The target is a GFA family protein from Ilumatobacter sp., possibly a single domain of it: MTGTTDAAVTNGSCMCREIRFQVTGPIRNVLQCHCVRCRKFTGNFTATSGAPSSSISFESNTTLKWFHPADDANVMYGFCATCGSSMFWRLLDADDGHWSIHAGAFDDAVGLSTEAIWYADHAAEYTALDPAPPH

The starting design is a 63-residue minibinder: QLHLGKSSNHRYIRELARYYAENGMTSSFLDSQQLHLLRQEGVTKKQFDELIEEYKEEIRREQ

Predicted complex (target, then binder):
């Protein structure tokens, strides 16, 4: 289990702020994913926190769109249709409805650290990775 | 028997299982992203629970 914060409320938004959300309760530390889909979705890699969907509330989500990759019917990528900000990831069939939240979408520092790096051997050639994160 | 290599994904899975062993957790505590990773690596919930039990035994021996 990654470390969590006991923060009561964590605010987030897309670049244009047409998506604005809050997470109530714990959020997990950051997982990096360097798989090809994550690189294409962000132009780099993903760095996500996460929380149960029941913990996430939206003040506004009118521009939130979900991309469903053709080669994996169960994966959903969430982004802002106006500004293009990469925001969320989820599984369609997850019982708990747990969402990954791009940590860059949080408005303020919340004390998160990188817990792990997934698909490190798929990282772009220009990406430097730390060989031994302190977890 | 589950055989994990040296990839970053496999390192994560081993470290997660050890954490679960230390905290009395089972595969029922896995979130959606963790479950997806296990599926991608061909690791079933049963295999993950067995890995947890292996770490519990190892931790007990070290004490």
């Amino acid at each position: 289990m990654t470390g969590t914060t006991d923060a009561a409320v964590t605010n987030g938004s897309c670049m244009c702020r047409e998506i604005r959300f809050q997470v109530t309760g714990p959020i997990r530390n950051v997982l990096q994913c360097h798989c090809v889909r994550c690189r294409k979705f962000t132009g780099n890699f993903t760095a996500t926190s996460g929380a149960p969907s029941s913990s996430i509330s939206f003040e506004s989500n009118t521009t939130l769109k979900w991309f469903h990759p053709a080669d994996d019917a169960n994966v959903m990528y969430g982004f802002c249709a106006t500004c293009g900000s990469s925001m969320f990831w989820r599984l369609l069939d997850a019982d708990d409805g747990h969402w990954s939240i791009h940590a860059g979408a949080f408005d303020d520092a919340v004390g998160l650290s990188t817990e792990a790096i997934w698909y490190a051997d798929h990282a772009a050639e220009y990406t430097a990775l730390d060989p031994a994160p302190p977890h | 028997q589950l055989h994990l290599g040296k990839s970053s994904n496999h390192r994560y899975i081993r470290e997660l299982a050890r954490y679960y062993a230390e905290n009395g957790m089972t595969s029922s505590f896995l979130d959606s992203q963790q479950l997806h990773l296990l599926r991608q690596e061909g690791v079933t919930k049963k295999q993950f629970d067995e890995l947890i039990e292996e770490y519990k035994e190892e931790i007990r021996r070290e004490q």

The site is a stretch of the target's strands, carrying W89, L91, H98, S100 and W118, bordered by loops with R28, D96, E115 and Y119 and a helical segment with A120 and D121. The binder's first helix lies along target residues 116 to 120, while its second helix and the preceding loop reach across the strands. All structures and binding outcomes here are computed, not measured. Each variant is compared with the baseline, the best design so far.

## Variant 1: positions 8, 32 and 33

The binder changes S to L at position 8, S to D at 32 and Q to L at 33. The old residues hydrogen-bond to the target: position 8 to the backbone of Y119 and A120, 32 to D96, and 33 to R28, T48 and S100. Predicted binding worsens, and no reliable pose emerges. Leucine cannot make side-chain hydrogen bonds, and aspartate may repel the target's D96.

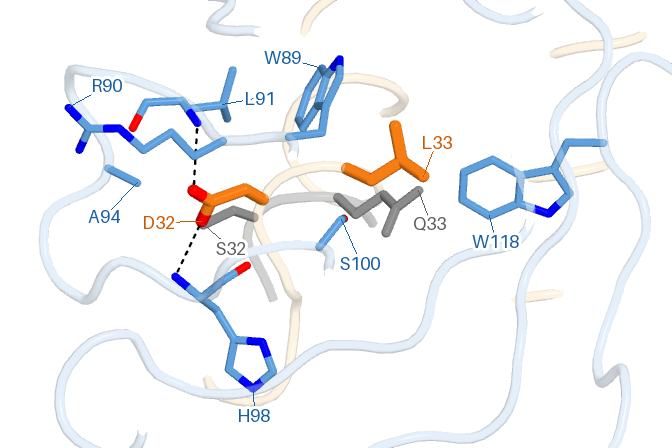
S to D at 32 and Q to L at 33 near target W89, H98 and S100, with old side chains gray, new ones orange and target residues blue. Each close-up shows one of several predicted models, with close polar atoms joined by dashes; the text follows the consensus of the predictions, so the two can differ.

## Variant 2: positions 8, 29 and 32

The swaps are S to P at position 8, F to H at 29 and S to N at 32. The serines bond near the target's A120 and to D96, while the phenylalanine has no steady partner. This variant loses a great deal of predicted affinity and cannot be placed confidently. Proline may disturb the first helix, though no swap is isolated.

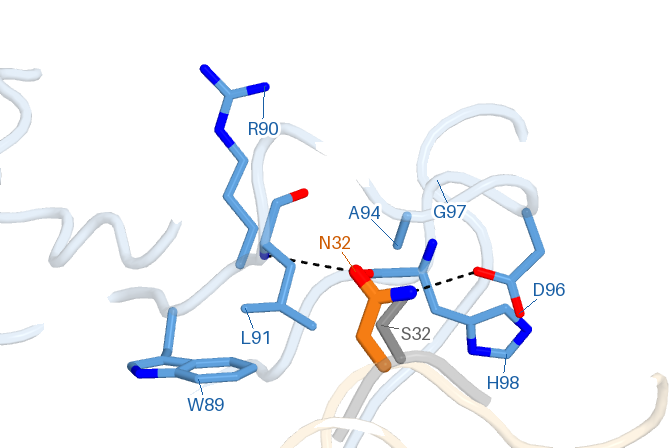
S to N at 32 beside target L91, D96 and H98.

## Variant 3: positions 9, 33 and 37

The swaps are N to F at position 9, Q to I at 33 and L to Y at 37. Position 9 bonds to the backbone of the target's Y119, 33 to R28, T48 and S100, and 37 rests on W118. Together the swaps sharply reduce predicted binding, leaving the pose uncertain. Lost hydrogen bonds and added bulk are both plausible causes.

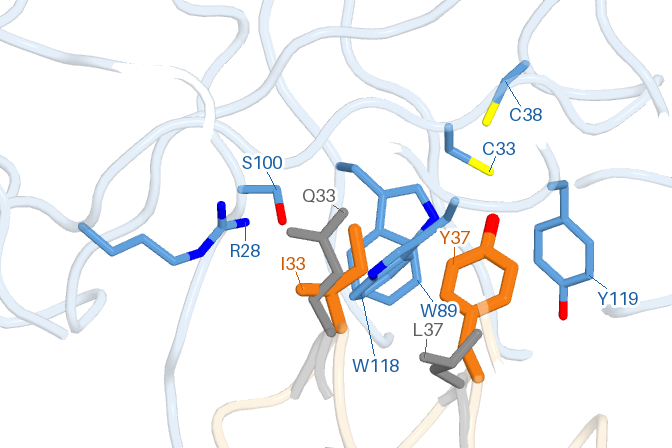
Q to I at 33 and L to Y at 37 among target R28, W89, S100 and W118.

## Variant 4: position 41

The swap is E to R at position 41, where glutamate only grazes the target's Y119. Following it, the modelled complex is less stable. Arginine lies against Y119, but the binder's S8 loses its hold on Y119 and A120. The long side chain may shift the first helix.

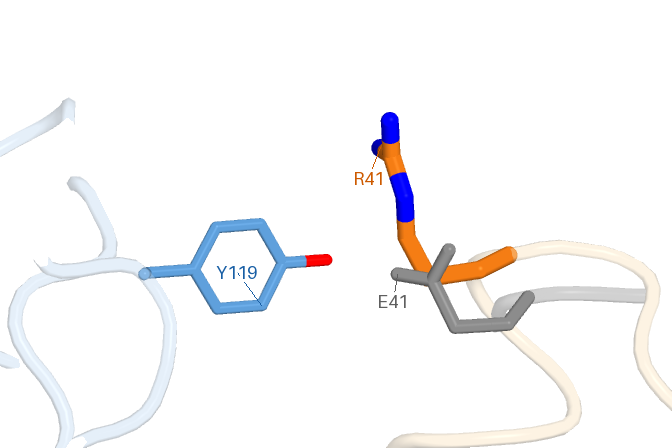
E to R at 41 beside target Y119.

## Variant 5: position 34

The swap is Q to F at position 34, where glutamine brushes the target's W118. Against the baseline, the computed outcome is negative for binding. The ring meets the target's L31 and W118, but the binder's Q33 leaves W89, suggesting that the bulk displaces a useful neighbour.

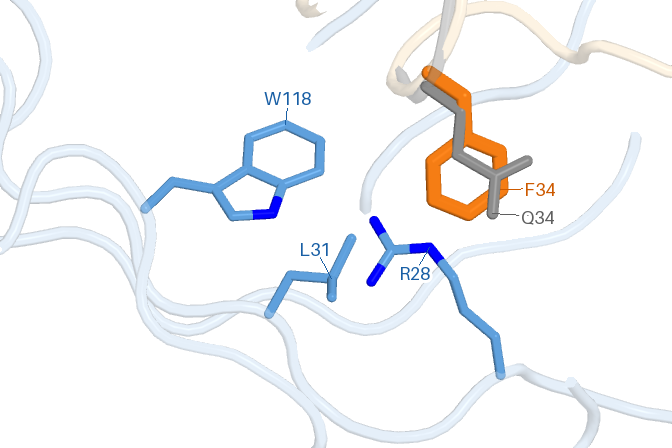
Q to F at 34 near target L31 and W118.

## Variant 6: position 9

The swap is N to I at position 9, where asparagine touches the target's Y119 and bonds to its backbone. Built into the baseline, it loosens predicted binding. Isoleucine contacts the target's W118 and Y119, but the backbone bond disappears, as does the one from the binder's S8. New contacts elsewhere apparently do not replace this polar anchor.

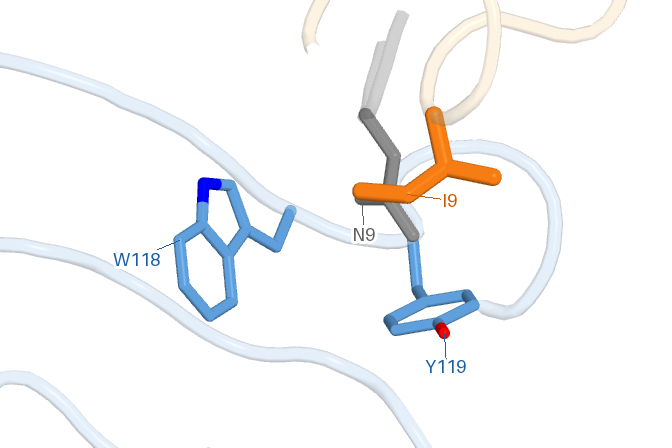
N to I at 9 beside target W118 and Y119.

## Variant 7: positions 12, 15 and 19

The swaps are Y to V at position 12, E to R at 15 and Y to E at 19. Position 12 lies on the target's A116 and W118, 15 has no steady partner, and 19 touches M1. Predicted binding improves greatly, and this variant becomes the baseline.

Valine keeps the W118 contact, the binder's I13 joins it, and its S8 gains bonds to the target's D121. A smaller residue at 12 may let the helix settle better, but no swap can be credited alone. The new arginine finds no stable partner, and the glutamate sits near the like-charged target E115.

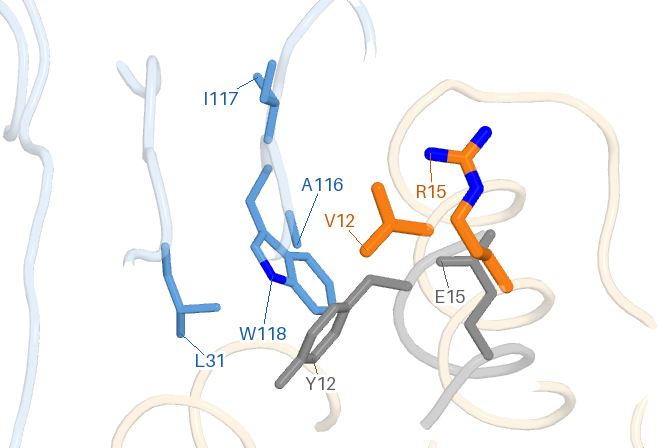
Y to V at 12 and E to R at 15 near target A116, I117 and W118.

## Variant 8: positions 9, 16 and 38

The swaps are N to K at position 9, L to F at 16 and L to R at 38. The asparagine contacts the target's W118 and bonds to Y119, while the leucines skim E115 and W118 respectively. The variant loses much of its predicted affinity and has no dependable pose. Losing the asparagine again is one likely contributor.

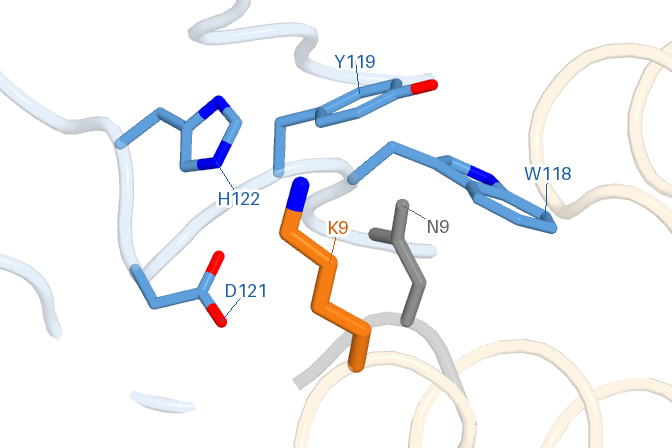
N to K at 9, laid onto the earlier design's pose, near target W118, Y119 and D121.

## Variant 9: positions 7, 31 and 39

The swaps are S to Y at position 7, D to S at 31 and R to Q at 39. The aspartate forms a salt bridge with the target's R28 and touches H98, while positions 7 and 39 graze D121 and L91 respectively. These swaps greatly reduce predicted binding, and no clear pose results. The missing charge pair is the most obvious suspect.

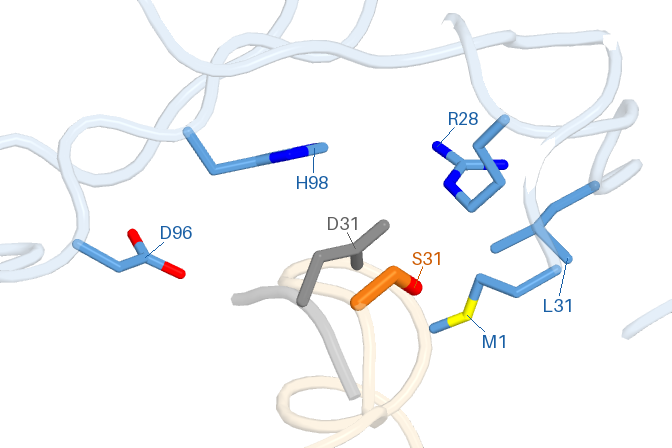
D to S at 31, laid onto the earlier design's pose, near target R28 and H98.

## Variant 10: position 41

The swap is E to Q at position 41, where glutamate still makes only glancing contact with the target's Y119. Following it, the modelled complex is more stable, and the swap is kept. Glutamine hydrogen-bonds to Y119. A neutral amide of glutamate's length seems to suit this tyrosine better than either charged residue.

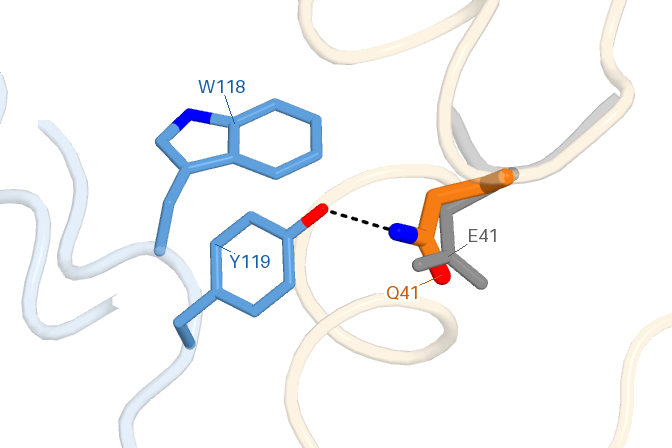
E to Q at 41 beside target W118 and Y119.

## Variant 11: positions 13, 38 and 41

The swaps are I to V at position 13, L to E at 38 and Q to M at 41. Position 13 rests on the target's W118, 38 brushes it, and 41 bonds to Y119. The computed outcome is strongly negative for binding, with no trustworthy pose. Thinner cover of W118, a nearby charge and the lost amide could each contribute.

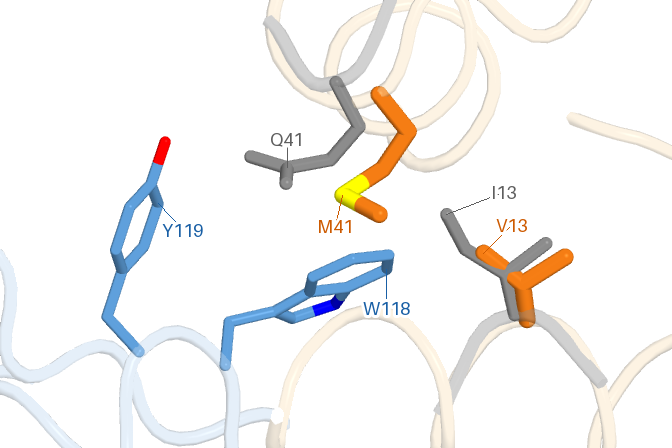
Q to M at 41 and I to V at 13 near target W118 and Y119.

## Variant 12: positions 16, 28 and 29

The swaps are L to Y at position 16, S to K at 28 and F to L at 29. None of the old residues contacts the target steadily. Introduced into the baseline, the swaps tighten predicted binding, and all three are carried forward.

Tyrosine bonds to the target's E115 and lies against E115, A116 and W118, while the binder's S32 gains contact with H98. A ring tipped with a hydroxyl suits this partly apolar, partly acidic patch. Since positions 28 and 29 remain unengaged, the tyrosine is the likeliest cause, though it is not tested alone.

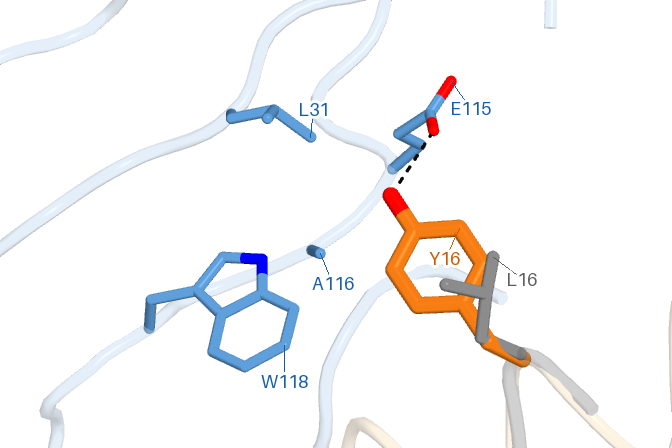
L to Y at 16 beside target E115, A116 and W118.

## Variant 13: position 41

The swap is Q to V at position 41, where glutamine bonds to the target's Y119. Predicted binding worsens. Valine merely grazes the target's W118, and the binder's S32 loses H98. Short and apolar, valine cannot supply the hydrogen bond this position appears to reward.

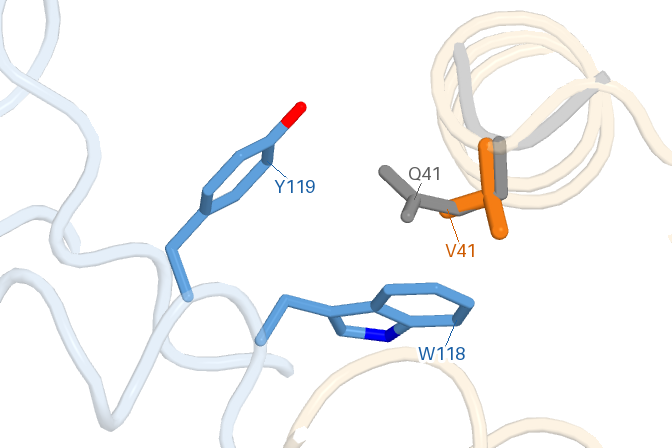
Q to V at 41 near target W118 and Y119.

## Variant 14: positions 31, 33 and 34

The swaps are D to N at position 31, Q to E at 33 and Q to E at 34. Position 31 pairs with the target's R28, 33 bonds to R28, T48 and S100, and 34 to E115. The variant suffers a large loss of predicted affinity. Glutamate 33 takes over the R28 salt bridge but loses T48, and the binder's positions 16 and 34 both stop bonding to E115. Moving the negative charge apparently does not preserve the network.

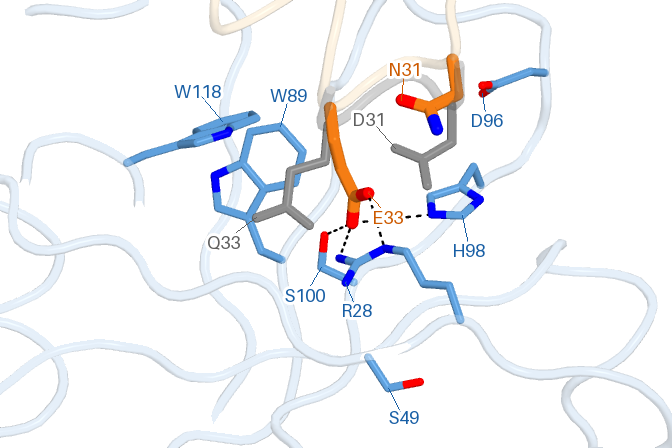
Q to E at 33 and D to N at 31 near target R28, D96, H98 and S100.

## Variant 15: position 38

The swap is L to Q at position 38, where leucine lightly touches the target's W118. Its effect is to reduce predicted binding. Glutamine sits against W118, but the binder's S32 loses the target's D96 and H98, and its M25 loses M1. The local contacts do not explain these distant losses.

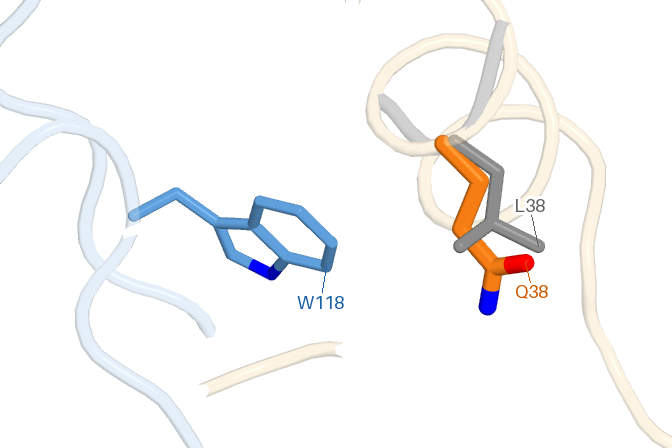
L to Q at 38 beside target W118.

## Variant 16: positions 12, 33 and 37

The swaps are V to A at position 12, Q to M at 33 and L to I at 37. Position 12 rests on the target's W118, 33 bonds to R28, T48 and S100, and 37 spans W118 and Y119. Following these swaps, the modelled complex is far less stable. Alanine and isoleucine retain W118, but isoleucine loses Y119. Methionine keeps the target's L31 and W89 yet makes none of glutamine's hydrogen bonds, probably a major cost.

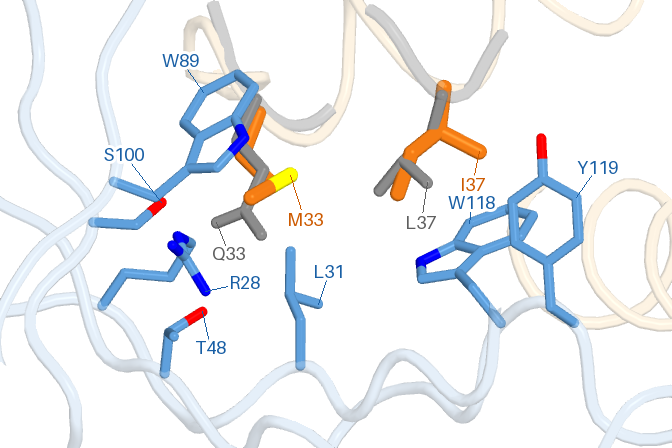
Q to M at 33 and L to I at 37 among target R28, T48, S100 and W118.

## Variant 17: positions 8, 16 and 37

The swaps are S to I at position 8, Y to V at 16 and L to W at 37. Position 8 bonds to the target's A120 and D121, 16 to E115, and 37 covers W118 and Y119. The computed outcome is strongly negative for binding. Isoleucine stays in contact without hydrogen bonds, valine no longer reaches the target, and tryptophan trades Y119 for the target's L31 and C33. The added apolar contact seems a poor exchange for the polar anchors.

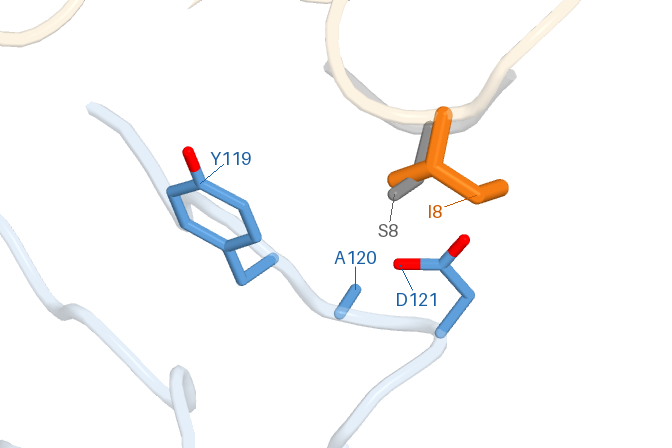
S to I at 8 beside target Y119, A120 and D121.

## The resulting design

The best design is variant 12, which also carries the swaps of variants 7 and 10. Its predicted binding is far better than at the start, and its modelled interface is confident.

Its sequence is: QLHLGKSSNHRVIRRYAREYAENGMTSKLLDSQQLHLLRQQGVTKKQFDELIEEYKEEIRREQ

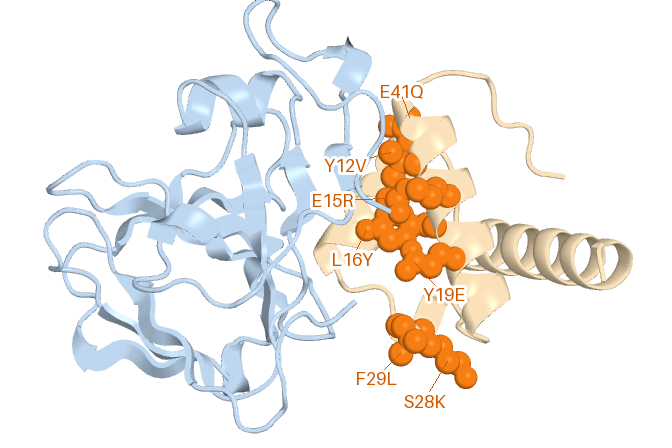
The whole final complex, with the target pale blue, the binder pale orange and side chains that differ from the start as orange spheres.

The predictions favor a binder that covers the target's W118 with modest aliphatic side chains, here V12, I13 and L37, and surrounds them with well-placed polar groups. On the first helix, these are a small hydroxyl at 8 for the target's A120 and D121, an amide at 9 for the Y119 backbone, and a tyrosine at 16 reaching E115. Further along, they favor an acid at 31 for the target's R28, a serine at 32 for D96, and glutamines at 33 for R28, T48 and S100, at 34 for E115 and at 41 for Y119. The binder's H36, never varied, covers the target's W89 and L91.

Support is most direct for positions 9, 34, 38 and 41, where swaps are tested singly. The predictions disfavor replacing the polar anchors with apolar residues, a bulky ring at 34, a charge at 41, and giving up leucine at 38 despite its light contact.